Engineer: The target is the TfoX C-terminal domain-containing protein from Gimesia: MAADALQDSIPIEKLRNLGPKSAHWLQQVGIRTCGDLKQTGAVAAYLLVKQQQTRCSLNLLYALQGALTGVHWNQLTEKTRQQLRAEARSE

The starting nanobody, numbered sequentially along its chain, is: QVQLQESGGGLVQAGGSLRLSCAASGSTVSTAVSTWYRQAPGKQREWVATMNLLGKLAYASSVEGRFTLSRDNAKNTVYLQMNSLKPEDTAVYYCNLFVKYKSYWGQGTQVTVSS

Analyst: All structures and binding outcomes here are predictions from modeled complexes, not measurements.

Engineer: Does p.Leu54Val, in CDR2, bind more tightly than the starting design?

Analyst: No, just as tightly, by prediction. Both side chains rest against target Gln39, so leucine's extra carbon seems dispensable. The starting sequence remains the working design.

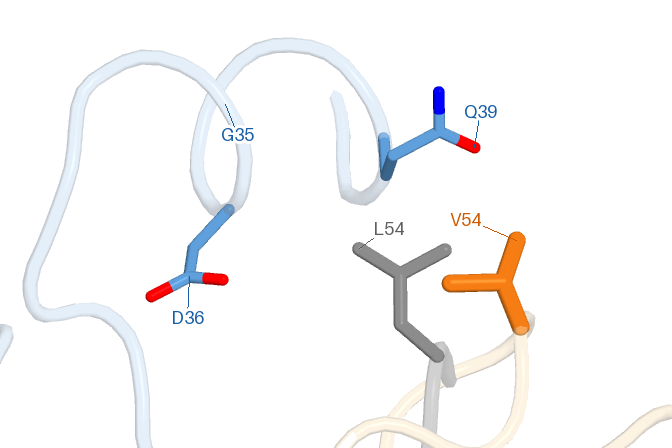
Binder p.Leu54Val near target Asp36 and Gln39, with the old side chain gray, the new orange and the target blue. Throughout, dashed lines are the polar contacts of just the one model drawn; the description keeps to bonds found in a majority of the models.

Engineer: I need at least the working design's affinity. Does p.Leu54Asn/p.Lys56Arg/p.Lys100Gly clear that bar?

Analyst: Yes, it is predicted to surpass it, and becomes the working design. In CDR2, Asn54 replaces packing with a hydrogen bond to target Gln39, a natural pairing of amides, while Arg56 preserves the salt bridge to target Asp36. CDR3 position 100 makes no stable contact either way. No substitution can be credited individually.

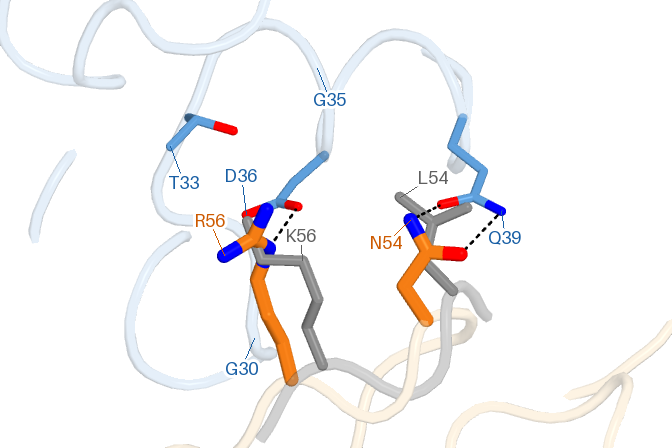
Binder p.Leu54Asn/p.Lys56Arg near target Asp36 and Gln39.

Engineer: Is binding better or worse after p.Asn54Tyr/p.Ala58Asn/p.Phe98Leu?

Analyst: Much worse, apparently: no reliable complex is predicted. The substitutions affect the Gln39 hydrogen bond, a marginal CDR2 contact, and CDR3's Phe98, which lies against target Ala44, Leu47 and Leu48. Leucine may cover that hydrophobic patch poorly, but the effects are entangled.

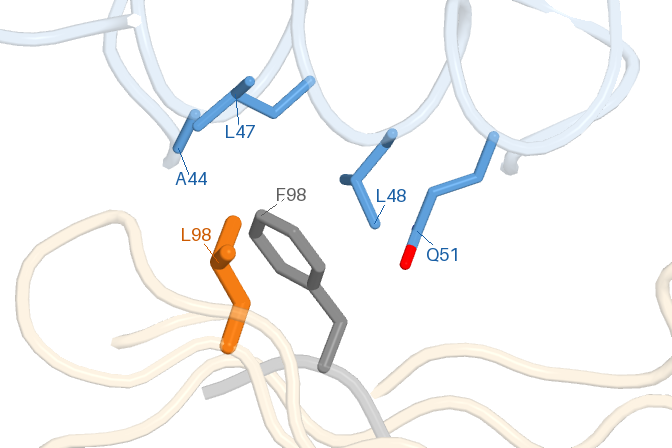
Binder p.Phe98Leu near target Ala44, Leu47 and Leu48.

Engineer: Does p.Ala58Lys weaken or strengthen the association?

Analyst: It weakens it greatly in the prediction, leaving no dependable binding arrangement. Ala58 only grazes target Gln27 and Gly30. A long, positive lysine may crowd that spot or repel nearby target Arg32.

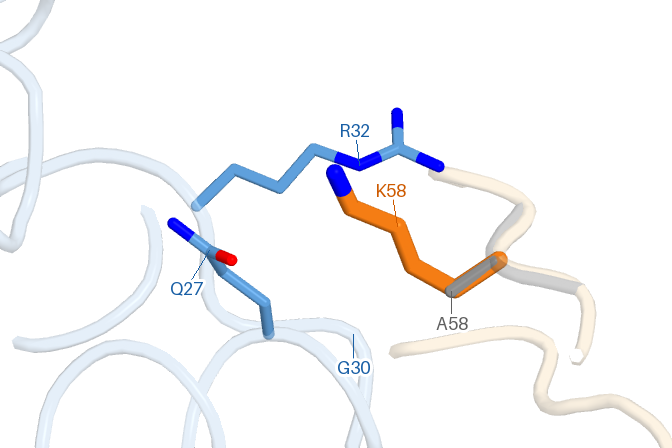
Binder p.Ala58Lys, overlaid on the earlier design's pose, near target Gln27, Gly30 and Arg32.

Engineer: Does p.Asn54Tyr alone reduce binding?

Analyst: Yes, predicted binding falls. Tyrosine lies against target Gln39 and hydrogen-bonds to its backbone, but binder Leu53 loses contact with Gln39, and framework Trp47 with target Gln52. Those losses may outweigh what the ring offers in this design.

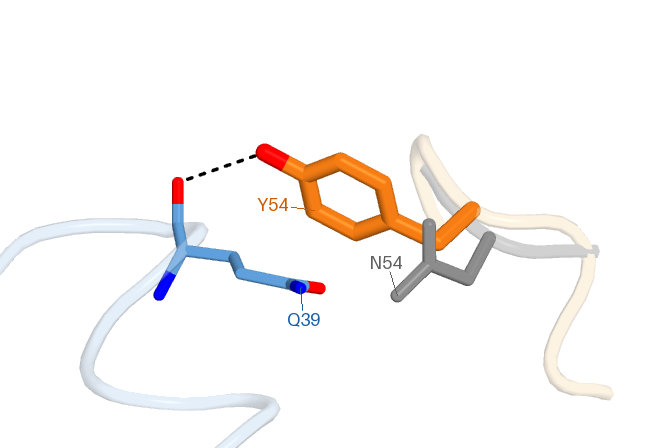
Binder p.Asn54Tyr beside target Gln39.

Engineer: Tell me whether p.Val33Ile/p.Ser34Ile/p.Ala58Asn gains or loses affinity.

Analyst: It gains predicted affinity and is carried forward. Asn58 reaches what alanine cannot, hydrogen-bonding to target Asp36 and the Gly30 backbone while resting against Arg32. Binder Tyr59 adds a backbone hydrogen bond to Arg32, although framework Tyr37 and Trp47 lose hydrogen bonds. In CDR1, position 33 loosens its contact with target Leu48, and 34 still has no stable partner. Asn58 is a plausible contributor, though not isolated.

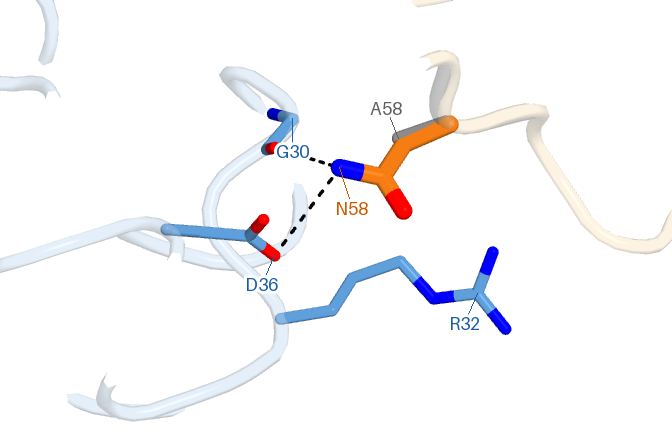
Binder p.Ala58Asn near target Gly30, Arg32 and Asp36, with the old binder overlaid on the new pose.

Engineer: Does p.Ile33Thr/p.Arg56Thr/p.Ser103Asn bind more tightly than the new working design?

Analyst: No, far less tightly by prediction, with no trustworthy complex. Neutral threonine cannot reproduce Arg56's salt bridge to target Asp36, and asparagine may disturb the hydrogen bond from CDR3's Ser103 to target Gln51. Position 33 could also contribute.

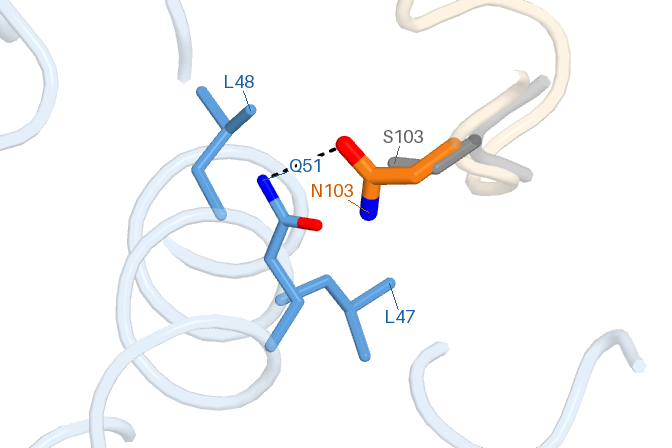
Binder p.Ser103Asn near target Leu47, Leu48 and Gln51.

Engineer: Does p.Asn58Gly/p.Tyr59Pro/p.Asn96Thr at least match the working design?

Analyst: No, it is predicted to fall far short. Glycine has no side chain to supply Asn58's hydrogen bonds, and Arg56's salt bridge to target Asp36 also disappears. Pro59 retains the backbone bond to target Arg32, while CDR3 position 96 loses a faint contact with target Gln51. Losing both links to Asp36 probably matters.

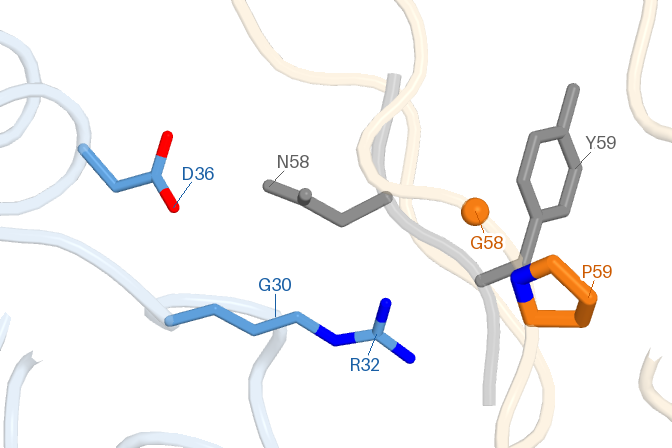
Binder p.Asn58Gly/p.Tyr59Pro near target Gly30, Arg32 and Asp36.

Engineer: Would p.Arg56Lys bind better or worse?

Analyst: Better, the prediction says, so the original lysine returns to the working design. Both positive side chains form a salt bridge with target Asp36, and the contacts do not explain the preference.

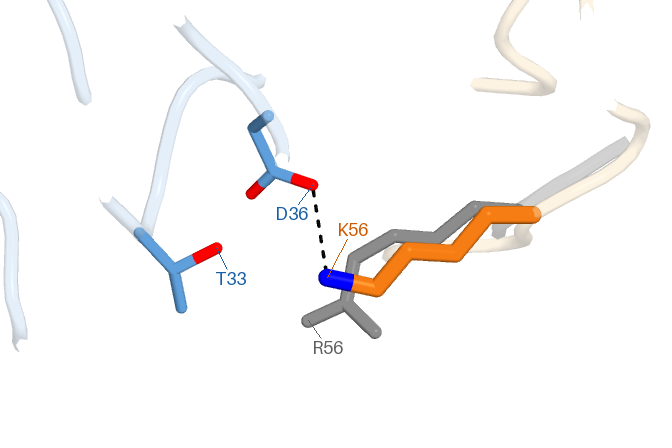
Binder p.Arg56Lys near target Thr33 and Asp36.

Engineer: In this background, does p.Asn54Tyr weaken or strengthen the association?

Analyst: Neither, by prediction, and Asn54 stays. Asparagine now simply rests against target Gln39, as does tyrosine. Binder Asn52 trades its hydrogen bond to target Thr40 for one to Gln39. Tyrosine's earlier cost evidently depends on the surrounding sequence.

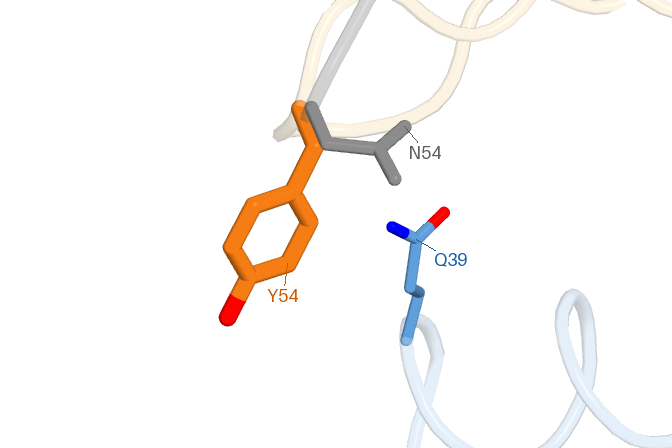
Binder p.Asn54Tyr next to target Gln39.

Engineer: Does p.Asn52Thr/p.Asn54Ser/p.Phe98Trp reduce binding?

Analyst: Yes, predicted binding drops sharply, and no convincing complex emerges. The shorter CDR2 side chains may not reach target Gln39 and Thr40, and tryptophan may be too bulky for Phe98's place against target Leu47 and Leu48.

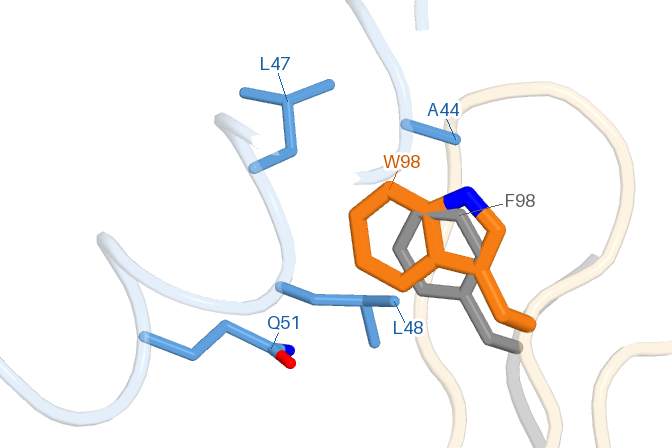
Binder p.Phe98Trp near target Ala44, Leu47 and Leu48.

Engineer: Does p.Ile33Thr/p.Asn58Asp/p.Tyr101His gain or lose affinity?

Analyst: It loses much predicted affinity. In CDR3, His101 keeps tyrosine's contacts with target Val43, Ala44 and Leu47 but loses the hydrogen bond to Glu87. Asp58 gains a salt bridge to target Arg32 and a hydrogen bond to Gln27, yet gives up the bonds to Gly30 and Asp36, whose negative charge may repel it. Thr33 settles against target Leu48. The new contacts apparently cannot compensate.

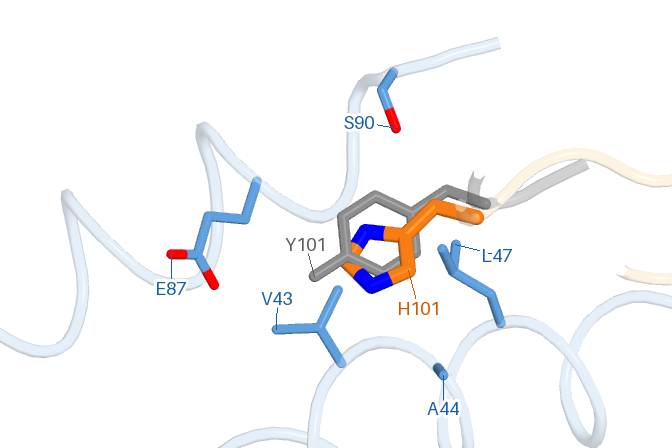
Binder p.Tyr101His near target Val43, Ala44, Leu47 and Glu87.

Engineer: Does p.Asn54Leu/p.Lys56Arg/p.Asn58Ala bind more tightly than the working design?

Analyst: No, it is expected to bind far less tightly. Leu54 and Arg56 keep their partners, target Gln39 and Asp36, but Ala58 merely touches target Gly30, without asparagine's hydrogen bonds. Binder Asn52 also loses its bond to target Thr40. The lost bonds probably add to arginine's disadvantage at 56.

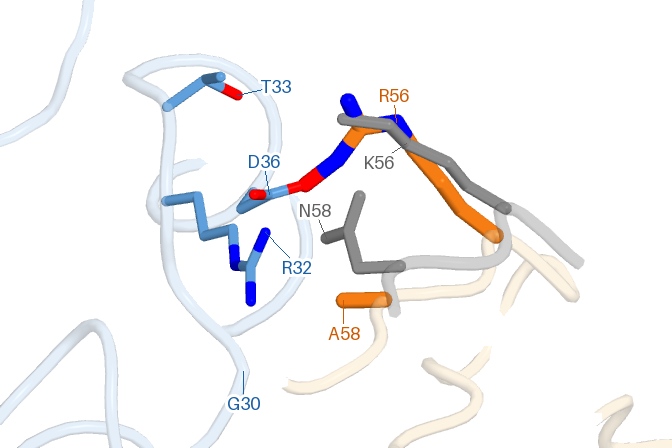
Binder p.Lys56Arg/p.Asn58Ala near target Gly30, Arg32 and Asp36.

Engineer: Is p.Asn58Arg/p.Phe98Leu/p.Ser103Asp at least as good as the working design?

Analyst: No, it falls far short in the prediction, without a credible complex. Arg58 would bring positive charge near target Arg32, as lysine does. Leu98 also shrinks the hydrophobic contact, and Asp103 puts a charge where serine bonds to target Gln51. Any of these could hurt.

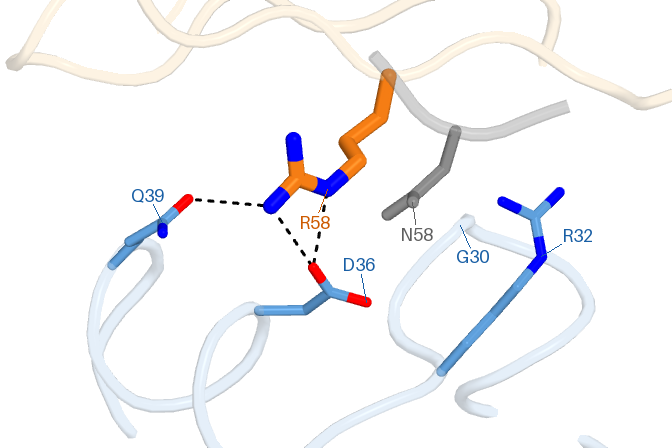
Binder p.Asn58Arg near target Gly30, Arg32 and Asp36.

Engineer: Is binding better or worse with p.Ile33Val/p.Asn52Ser/p.Asn96Asp?

Analyst: Predicted to be much worse, with no reliable placement on the target. Serine may be too short for Asn52's bond to target Thr40, and Asp96 adds charge near target Gln51. Val33 is less suspect, since earlier working designs accommodate it.

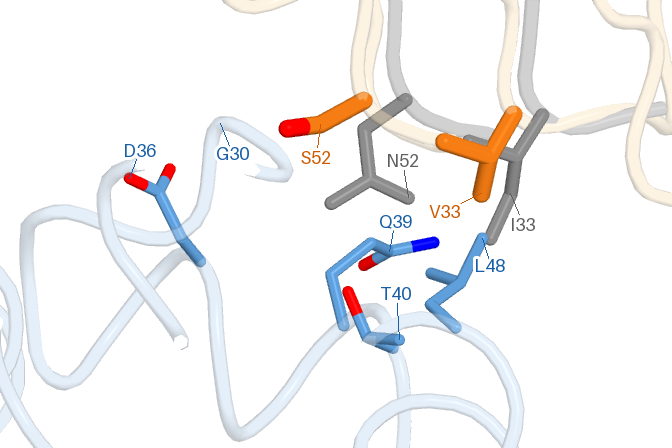
Binder p.Ile33Val/p.Asn52Ser near target Gln39, Thr40 and Leu48.

Engineer: Does p.Asn52Ala/p.Leu53Asp/p.Tyr59Lys weaken or strengthen the association?

Analyst: The modeled association weakens greatly. Ala52 cannot hydrogen-bond to target Thr40 and only brushes Gln39. Asp53 turns a faint Gln39 contact into a hydrogen bond, but adds negative charge in the vicinity of target Asp36. Lys59 keeps the backbone bond to target Arg32. Losing Asn52 is one plausible cause.

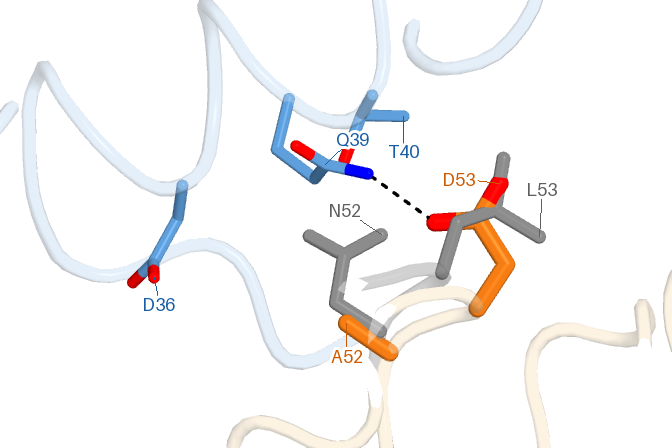
Binder p.Asn52Ala/p.Leu53Asp near target Asp36, Gln39 and Thr40.

Engineer: Does p.Thr50His/p.Asn52Gln/p.Phe98Leu reduce binding?

Analyst: Yes, by a large predicted margin. In CDR2, His50 gains a hydrogen bond to the target's Val29 backbone, but the longer amide at 52 loses the bond to Thr40, and Leu98 misses Leu47. Binder Asn58 and Tyr101 also lose their bonds to target Asp36 and Glu87, suggesting a widely disturbed fit.

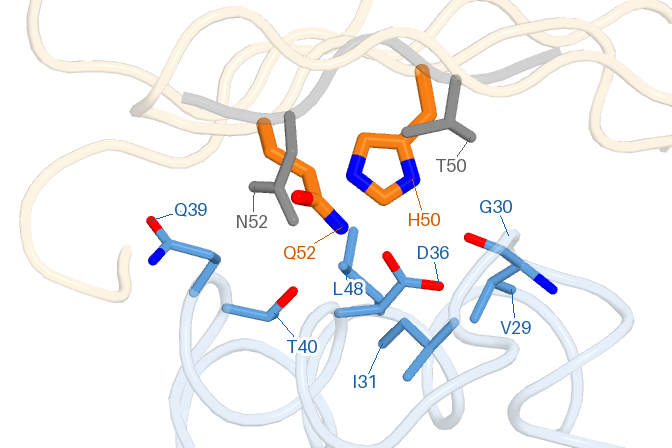
Binder p.Thr50His/p.Asn52Gln near target Val29, Gln39 and Thr40.

Engineer: Tell me whether p.Ile33His gains or loses affinity.

Analyst: It loses predicted affinity. Where isoleucine only skims target Thr40 and Leu48, histidine lies against Leu48 and hydrogen-bonds to the Val29 backbone. However, binder Trp47 loses contact with Val29, and Asn52 loses its bond to Thr40. The ring may gain its contacts at its neighbors' expense.

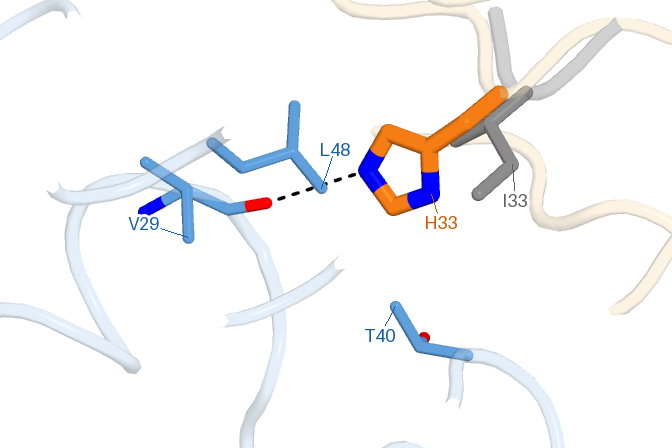
Binder p.Ile33His near target Val29, Thr40 and Leu48.

Engineer: Which design is best overall?

Analyst: The working design from the p.Arg56Lys trial, predicted to bind far better than the start. It carries p.Val33Ile/p.Ser34Ile/p.Leu54Asn/p.Ala58Asn/p.Lys100Gly and reads: QVQLQESGGGLVQAGGSLRLSCAASGSTVSTAIITWYRQAPGKQREWVATMNLNGKLNYASSVEGRFTLSRDNAKNTVYLQMNSLKPEDTAVYYCNLFVGYKSYWGQGTQVTVSS

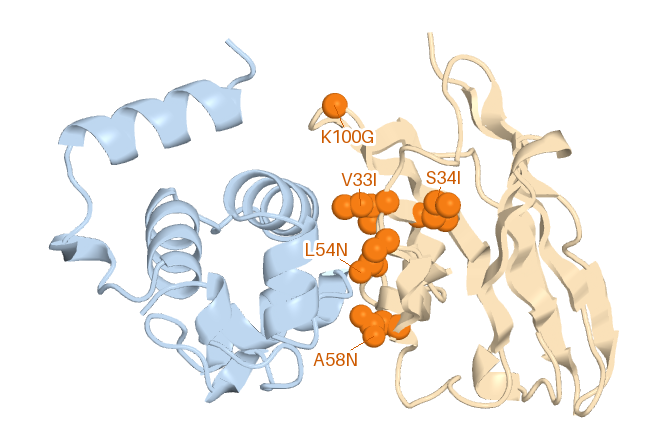
The whole final complex, target pale blue and binder pale orange, with side chains that differ from the start as orange spheres.

Engineer: What does this target want from a binder?

Analyst: The predictions favor a polar CDR2: asparagine at 52 for target Gln39 and Thr40, lysine at 56 for Asp36, and a neutral amide at 58 bridging Gly30 and Asp36 beside Arg32. Position 54 is more tolerant.

In CDR3, they favor aromatic Phe98 and Tyr101 over the target's hydrophobic patch around Ala44 and Leu47, with the tyrosine hydroxyl reaching Glu87 and small, polar Ser103 bonding to Gln51. Framework Trp47 covers target Gln28 to Gly30, while Tyr37 and Arg45 meet Gln52.

The predictions argue against lysine at 58, histidine at 33, and new contacts that displace existing ones. Replacing binder residues 52, 98, 101 or 103, or putting other charges at 58, also looks unfavorable, though that evidence comes only from combined substitutions.